# Shaping a minibinder for an actinomycete acetyltransferase

The target is [ribosomal protein bS18]-alanine N-acetyltransferase from Actinomycetota.

Target sequence: MIKNISVCNLKMAKELEEIENEIFTTAWPSETIKQKINNKEFKYWVYKKNDKLVAYLGVQFINDFIEILGIGVIKEYRKNGIAGELMNELLDFFNKSSYLKIILEVRESNDTAKNLYTKLGFNKISKRKNYYKNEDADIYLKEKVYV

Starting binder: MSDRLEILRAEEPHPIGGGQPTAKYIVRFAGRKFLIRLPYEEVARESPEERVERLRRAILEGDIPVFELR

Co-folded model of the target and the binder:
């Protein structure tokens, strides 16, 4: 079986908080995550390997925009293409939807992620100073091409 | 007075993906809607009037990223 991605449900909220805490110094509390999952303005995809939640991608829908709230892979599973698989799942959803744009932030120093986003059709449009502790964020945008 | 800025929605600031707390505003200005994101530190002490003026400047001067919504 090759599909390891599913949409996050309420039963996964505590697991999601746990991996966000492992990946980032700040994380949404599980009660906040539950509220987001119940709110149609938000969507989370999760990646499971051997019944373990090892990665996630969370978004918020704002009018015609999709804003990426976070994407992360726990350290032992990095460099296995998992972030790319999650992004491809988002792009499949985006292409089938009426949303027109996706925005995200990424550490200025994260060349691997920036190369991935450029390959997926995102463009750097701006910068947020000191968005990460002692590091700027680059802002990337993907626009849907309609005929 | 030209066009008034109306704040349609303001969200509580929370960390996003390991970044600094961000305040989000959906505003109407000149018949158009915009998403504006500000560092919470900058907005925590602003009056409502100061906030409206900062959001107007963001749209008119482009000193921070502003995203037009449909």
């Amino acid at each position: 079986m090759i599909k390891n991605i599913s949409v996050c449900n309420l039963k996964m909220a505590k697991e999601l908080e746990e991996i966000e805490n492992e990946i980032f110094t700040t994380a949404w509390p599980s009660e906040t995550i539950k509220q987001k999952i119940n709110n149609k303005e938000f969507k989370y995809w999760v990646y499971k390997k051997n019944d373990k939640l090892v990665a996630y991608l969370g978004v918020q829908f704002i009018n015609d925009f999709i804003e990426i709230l976070g994407i992360g892979v726990i350290k032992e599973y990095r460099k296995n293409g998992i972030a790319g698989e999650l992004m491809n799942e988002l792009l499949d959803f985006f292409n089938k939807s009426s949303y027109l744009k996706i925005i995200l932030e990424v550490r200025e120093s994260n060349d691997t992620a920036k190369n991935l986003y450029t390959k997926l059709g995102f463009n750097k449009i701006s910068k947020r100073k000191n968005y990460y502790k002692n590091e700027d964020a680059d802002i990337y945008l993907k626009e849907k091409v309609y005929v | 007075m030209s066009d008034r800025l109306e704040i349609l929605r303001a969200e509580e600031p929370h960390p996003i993906g390991g970044g600094q707390p961000t305040a989000k505003y959906i505003v109407r200005f000149a018949g158009r809607k915009f998403l504006i994101r500000l560092p919470y530190e900058e907005v925590a002490r602003e009056s409502p009037e100061e906030r409206v003026e900062r959001l107007r400047r963001a749209i008119l001067e482009g000193d921070i990223p502003v995203f037009e919504l449909r």

Every structure and outcome here is a computed prediction, not a laboratory measurement.

## The loop around binder position 16

Problem: Binder Ile16 rests on target Leu69, and binder Ile26, in the second strand, on target Ile62. What do p.Ile16Leu and p.Ile26Val do?

Solution: Predicted binding hardly changes, so the start remains the running best. Leu16 keeps its packing and adds a backbone hydrogen bond to target Tyr131, while the shorter Val26 only grazes Ile62. Gain and loss may cancel.

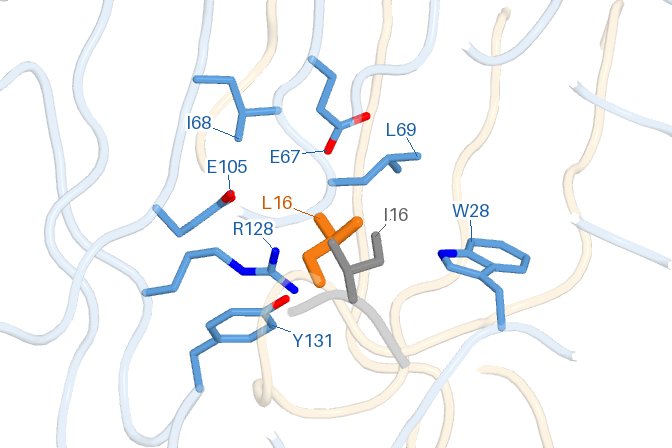
Replacement p.Ile16Leu (old side chain gray, new orange) near target Leu69 and Tyr131 (blue). Here and below, any dashes link polar atoms that lie close in one sampled model; only those that persist from model to model count as bonds in the text.

Problem: Binder Arg37, in the third strand, forms salt bridges with target Glu67 and Glu105 but lies near target Arg128. What follows from p.Arg37Asp with p.Ile16Met?

Solution: The calculation has no real preference. Met16 still meets target Leu69. Asp37 pairs with Arg128 but faces both glutamates, apparently trading one charge conflict for another.

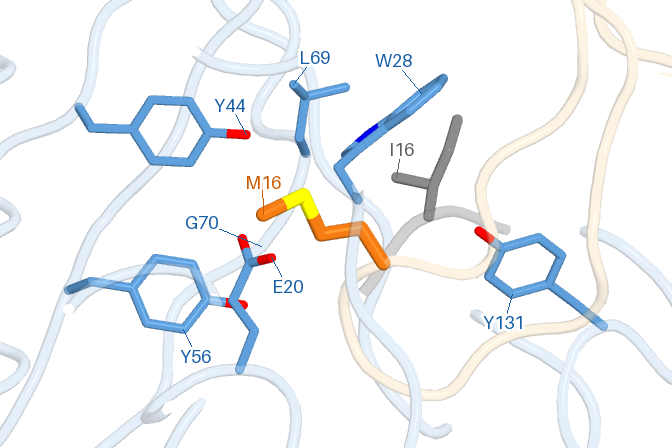
Replacement p.Ile16Met near target Trp28 and Leu69.

Problem: Binder Ile16 leans on target Leu69, while loop residue Ala30 has no lasting partner. How do p.Ile16Tyr and p.Ala30Arg fare?

Solution: This variant is predicted to bind more tightly and becomes the running best. Tyr16 hydrogen-bonds to target Glu20 and, through its backbone, Tyr131, and nestles against target Trp28, Tyr56, Leu69 and Gly70. Arg30 finds no partner. The ring is a tempting explanation, but the replacements arrive together.

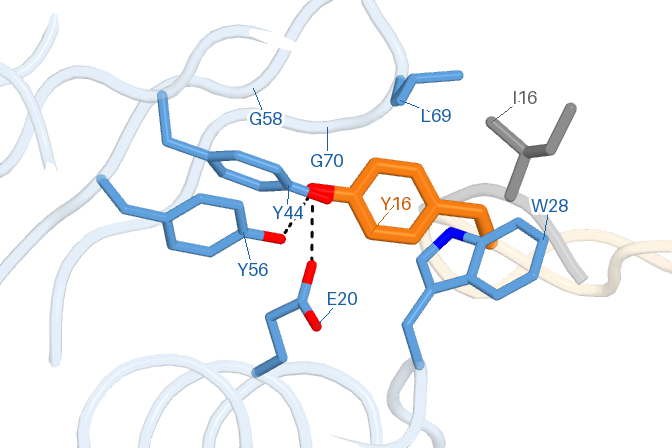
Replacement p.Ile16Tyr among target Glu20, Trp28, Tyr56 and Leu69.

## The binder's tail, strands and glycine-rich loop

Problem: In the binder's tail, Pro65 lies against target Arg128 and Ile139, and Glu68 brushes target Phe65 and Lys101. What about p.Pro65Thr with p.Glu68Val?

Solution: The pair is disfavored by the calculation. Thr65 disengages, Val68 only skims target Phe65, and binder Phe67 loses Ile139. Proline's rigidity may help position the tail.

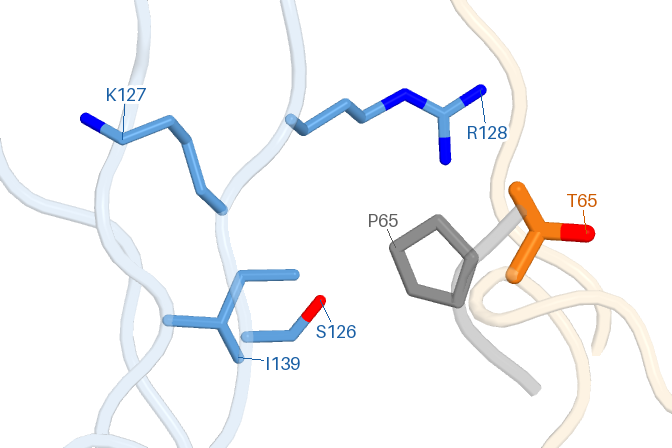
Replacement p.Pro65Thr beside target Arg128 and Ile139.

Problem: Binder Tyr16 reaches target Glu20, Trp28, Tyr56, Leu69 and Gly70. What happens with p.Tyr16Leu?

Solution: Modelled binding stays level, and tyrosine is retained. Leu16 keeps target Leu69 and the backbone bond to Tyr131, while binder Gly17 regains a backbone bond to that leucine. The ring thus seems dispensable, and cannot be given sole credit for the earlier gain.

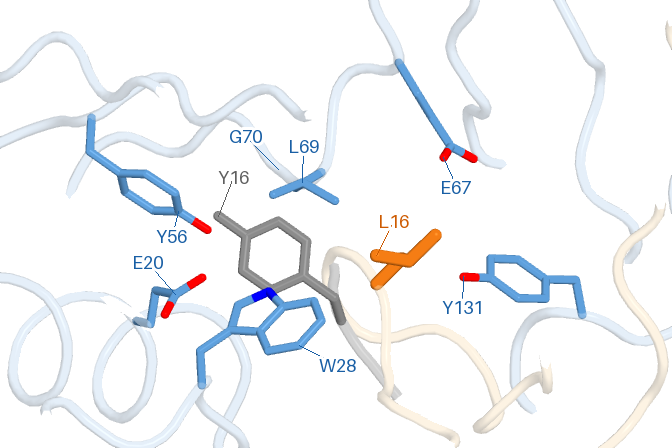
Replacement p.Tyr16Leu near target Glu20, Leu69 and Tyr131.

Problem: Binder Arg37 pairs with target Glu67 and Glu105. The binder's terminal Arg70 makes backbone bonds with target Asn63 and Asp64 and touches Leu100. How do p.Arg37Tyr and p.Arg70Ala compare?

Solution: They are predicted to bind far more weakly. Tyr37 hydrogen-bonds to Glu67 without the salt bridges, and Ala70 holds only Asp64. Since a variant with Asp37 is tolerated, the lost bridges alone seem an insufficient reason.

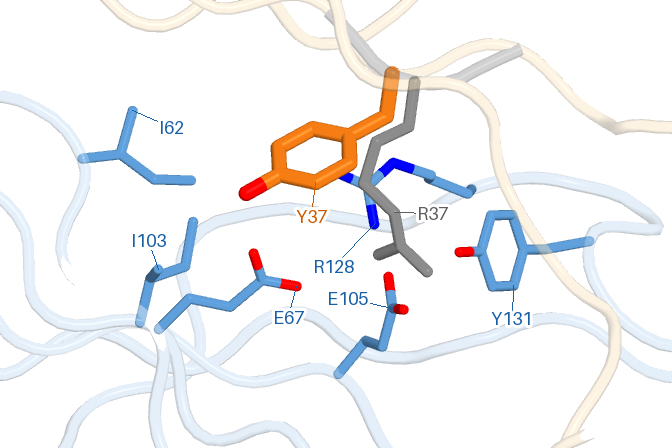
Replacement p.Arg37Tyr beside target Glu67, Glu105 and Arg128.

Problem: Binder Gly17 lightly touches target Phe24, Leu69 and Tyr132. What does p.Gly17Phe bring?

Solution: Little changes in the prediction, and glycine stays. Phe17 settles against target Phe24, Leu69 and Gly70, suggesting room for a ring but no reward for one.

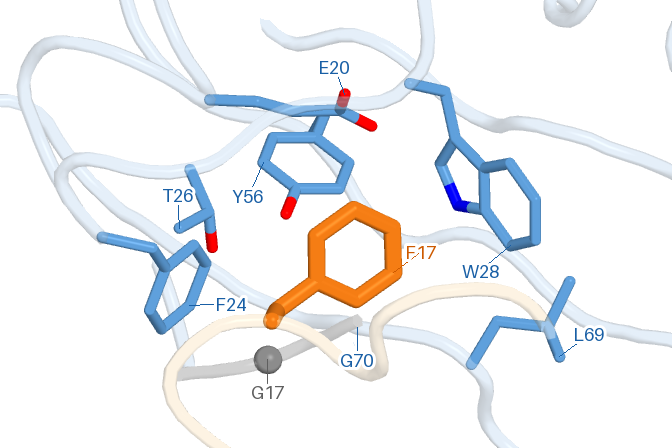
Replacement p.Gly17Phe near target Phe24, Leu69 and Gly70.

Problem: Binder Gly19 skims target Tyr131 and Tyr132, while binder Gln20 lies on Tyr131 and bonds to it backbone to backbone. What comes of p.Gly19Asp with p.Gln20Met?

Solution: The calculation disfavors them. Asp19 gains target Phe24, Thr25 and a salt bridge to Arg107, and Met20 meets target Glu105 and both tyrosines. Yet binder positions 16 and 20 lose their backbone bonds to Tyr131, which probably outweighs these additions.

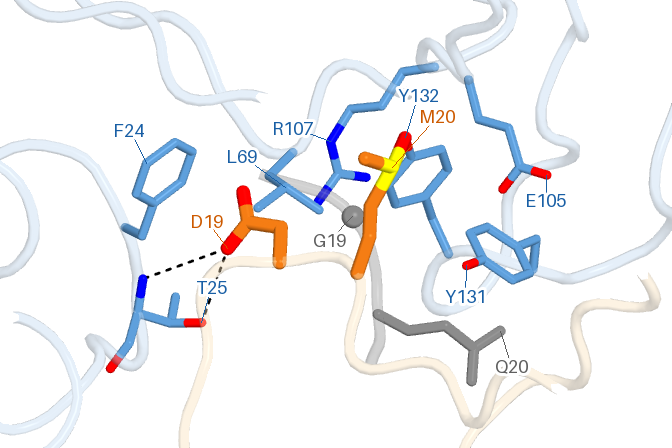
Replacements p.Gln20Met and p.Gly19Asp near target Arg107 and Tyr131, with the old binder overlaid on the new pose.

Problem: Binder Glu11, in the first strand, hydrogen-bonds to target Gln60 near Glu41, and binder Arg70 holds target Asn63, Asp64 and Leu100. What do p.Glu11Pro and p.Arg70Ile do?

Solution: Much weaker binding is predicted. Pro11 has no stable contact, Ile70 loses Leu100, and the binder shifts, again breaking both backbone bonds to target Tyr131. Proline may distort the strand, though either replacement could be responsible.

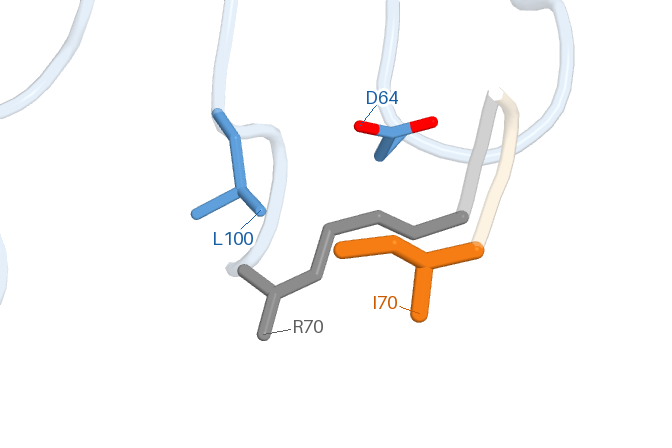
Replacement p.Arg70Ile beside target Asp64 and Leu100.

Problem: Binder Glu11, bonded to target Gln60, sits near the like charge of target Glu41. How does p.Glu11Gln fare?

Solution: It is predicted to bind more weakly. Gln11 keeps the bond and removes the repulsion, so local contacts do not explain this. Elsewhere, binder Thr22 and Lys24 lose packing against target Tyr131 and Ile62, respectively.

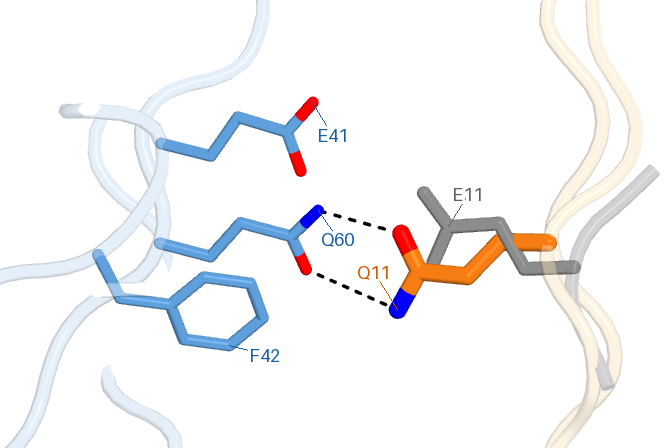
Replacement p.Glu11Gln near target Glu41 and Gln60.

Problem: Binder Gln20 holds target Tyr131 through packing and a backbone bond. What is the effect of p.Gln20Phe?

Solution: This variant is disfavored by the calculation. Phe20 keeps no lasting contact. Although the lost bond belongs to the backbone, the side chain probably influences whether the loop can present it.

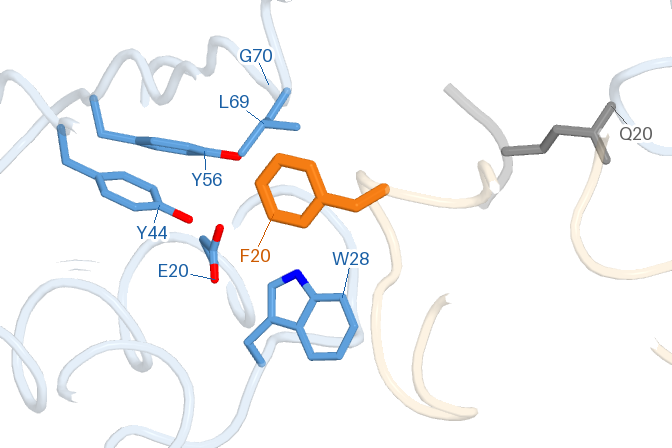
Replacement p.Gln20Phe with target Trp28, Tyr56 and Leu69, the old binder overlaid on the new pose.

Problem: Binder Lys24, in the second strand, pairs with target Glu67, bonds to Gln60 and touches Ile62. What if p.Lys24Tyr accompanies p.Gln20His at the contact with target Tyr131?

Solution: The calculation strongly disfavors the combination. The binder cannot be placed reliably, so new contacts are unknown. Losing a positive charge beside Glu67 is one plausible cause.

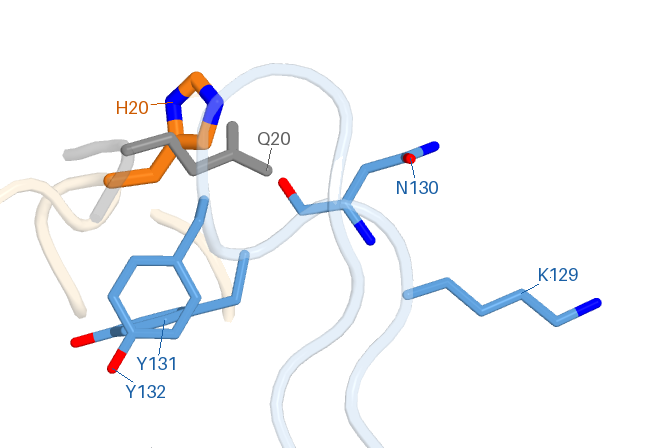
Replacement p.Gln20His with target Asn130 and Tyr131.

Problem: Binder Tyr16 spans target Glu20, Trp28, Tyr56, Leu69 and Gly70. Where does p.Tyr16Val lead?

Solution: Predicted binding is about the same, and tyrosine stays. Like leucine, valine preserves contact with target Leu69 and Tyr131 and restores the backbone bond from binder Gly17. A modest hydrophobic side chain appears sufficient.

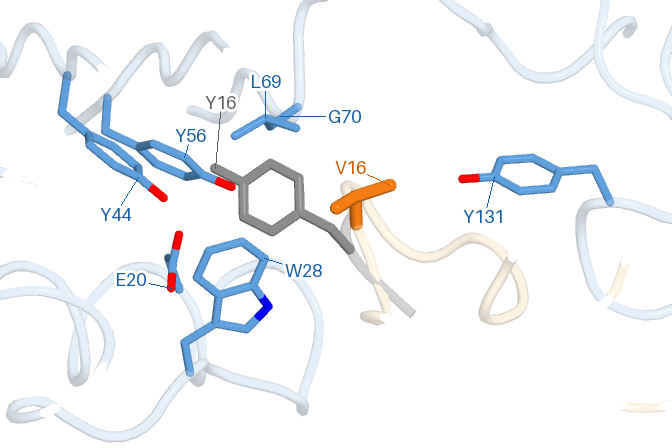
Replacement p.Tyr16Val near target Trp28, Leu69 and Tyr131.

## The binder's outer loops and interface rim

Problem: Binder loop residues Glu12 and Glu46 have no regular target partners. What do p.Glu12Pro and p.Glu46Met do?

Solution: The pair is favored by the calculation and joins the running best. Neither new residue engages the target, so contacts offer no explanation. A stiffer loop or reduced negative charge might contribute.

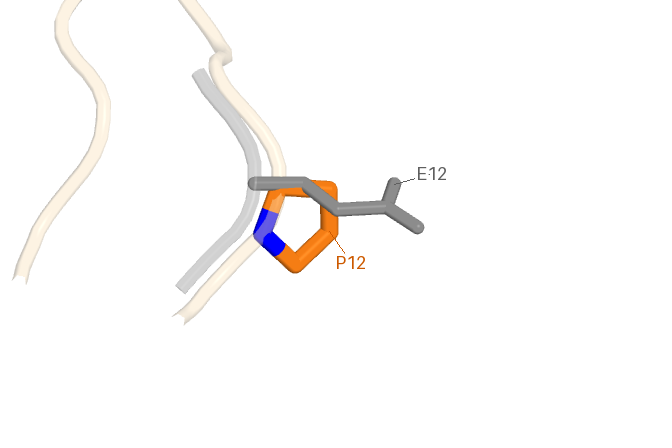
Replacement p.Glu12Pro, with no target residue close enough to draw.

Problem: Binder Gly19 just brushes target Tyr131 and Tyr132. How does p.Gly19Met compare?

Solution: It is predicted to bind much more weakly. Met19 lies against both tyrosines, but binder Tyr16 loses target Leu69 and its backbone bond to Tyr131. The loop may need glycine's small size or unusual backbone angles.

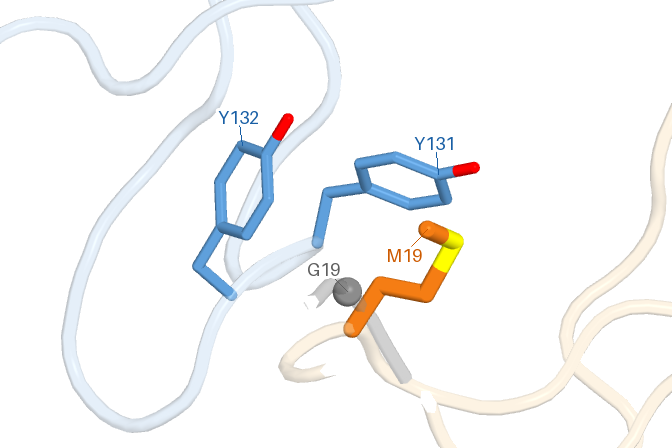
Replacement p.Gly19Met beside target Tyr131 and Tyr132.

Problem: Binder Leu5 sits in a loop without sustained target contact. What about p.Leu5Val?

Solution: The calculation is indifferent, so leucine remains. Val5 also lacks a partner, and this conservative replacement presumably disturbs little.

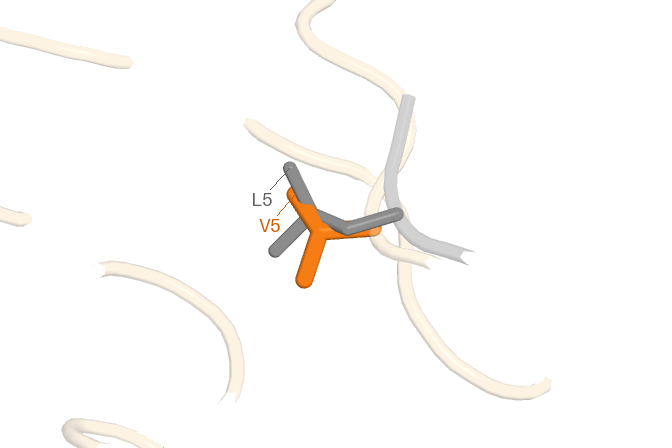
Replacement p.Leu5Val, with no target residue within drawing range.

Problem: Binder Arg9, in the first strand, forms a salt bridge with target Glu41, and binder Gly18 grazes target Phe24, Arg107 and Tyr132. What follows from p.Arg9Val with p.Gly18Tyr?

Solution: Predicted binding weakens sharply. Tyr18 meets Phe24 and bonds to the backbone of target Leu69, but the salt bridge disappears, as does the bond from binder Tyr16 to target Tyr131. Lost charge pairing, a distorted loop or both could be responsible.

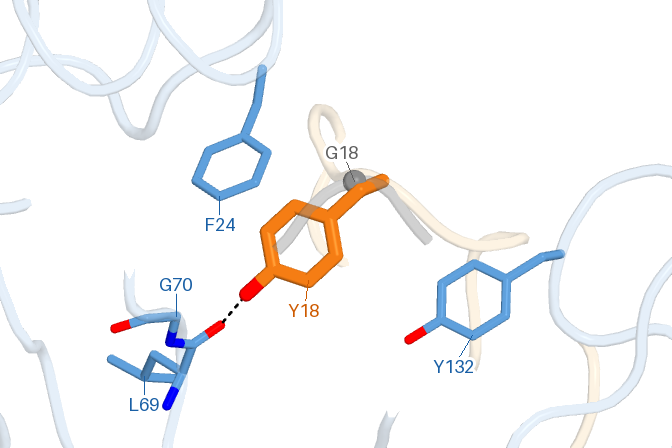
Replacement p.Gly18Tyr near target Phe24, Leu69 and Tyr132.

Problem: Binder loop residue Pro15 rests against target Thr26. What happens with p.Pro15Ala?

Solution: The calculation favors it, making this the running best. Ala15 keeps Thr26, and binder His14 gains a hydrogen bond to target Trp28. Freeing the backbone from proline's ring may let the histidine align.

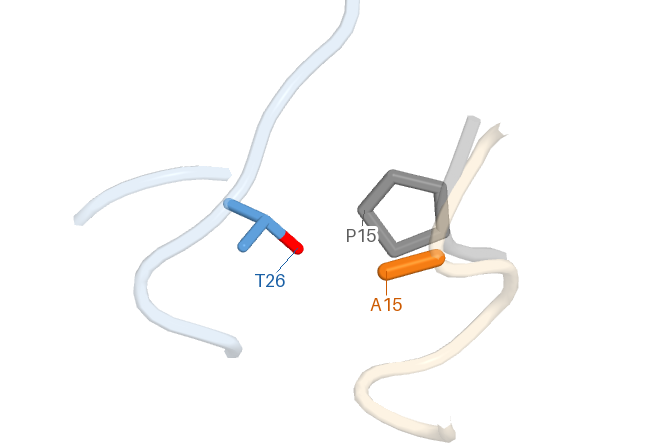
Replacement p.Pro15Ala beside target Thr26.

## The whole interface

The overall best carries p.Glu12Pro, p.Pro15Ala, p.Ile16Tyr, p.Ala30Arg and p.Glu46Met. It is predicted to bind far more tightly than the start, with a confidently modelled interface.

Final binder: MSDRLEILRAEPPHAYGGGQPTAKYIVRFRGRKFLIRLPYEEVARMSPEERVERLRRAILEGDIPVFELR

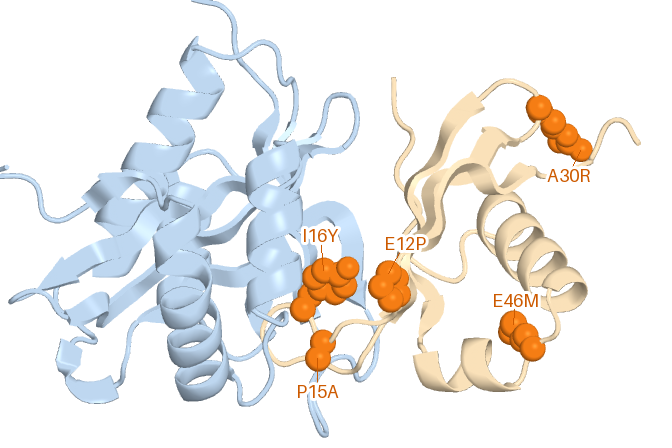
The final complex, with the target pale blue, the binder pale orange and side chains differing from the start as orange spheres.

The predictions favor a binder loop whose backbone meets target Tyr131 at binder positions 16 and 20. That loop suits His14 against target Trp28, alanine at 15, tyrosine, leucine or valine at 16, glycine at 19 and probably 18, and glutamine at 20.

Along the strands, favored designs keep Glu11 beside target Gln60 and offer positive side chains to target glutamates: Arg9 to Glu41, Lys24 to Glu67, and the seemingly more negotiable Arg37 to Glu67 and Glu105. Nonpolar binder residues Ile26, Leu35, Pro65, Phe67 and Leu69 cover target Ile62, Phe65, Ile103, Ile125 and Ile139, while binder Arg70 holds the target loop at Asn63 and Asp64.

The predictions argue against bulk at binder position 19, phenylalanine at 20 and glutamine at 11. Replacing binder Arg9, Lys24, Pro65 or Arg70 also looks risky, though only paired replacements suggest it. Above all, they disfavor extra side-chain contacts that cost the loop its backbone bonds to target Tyr131.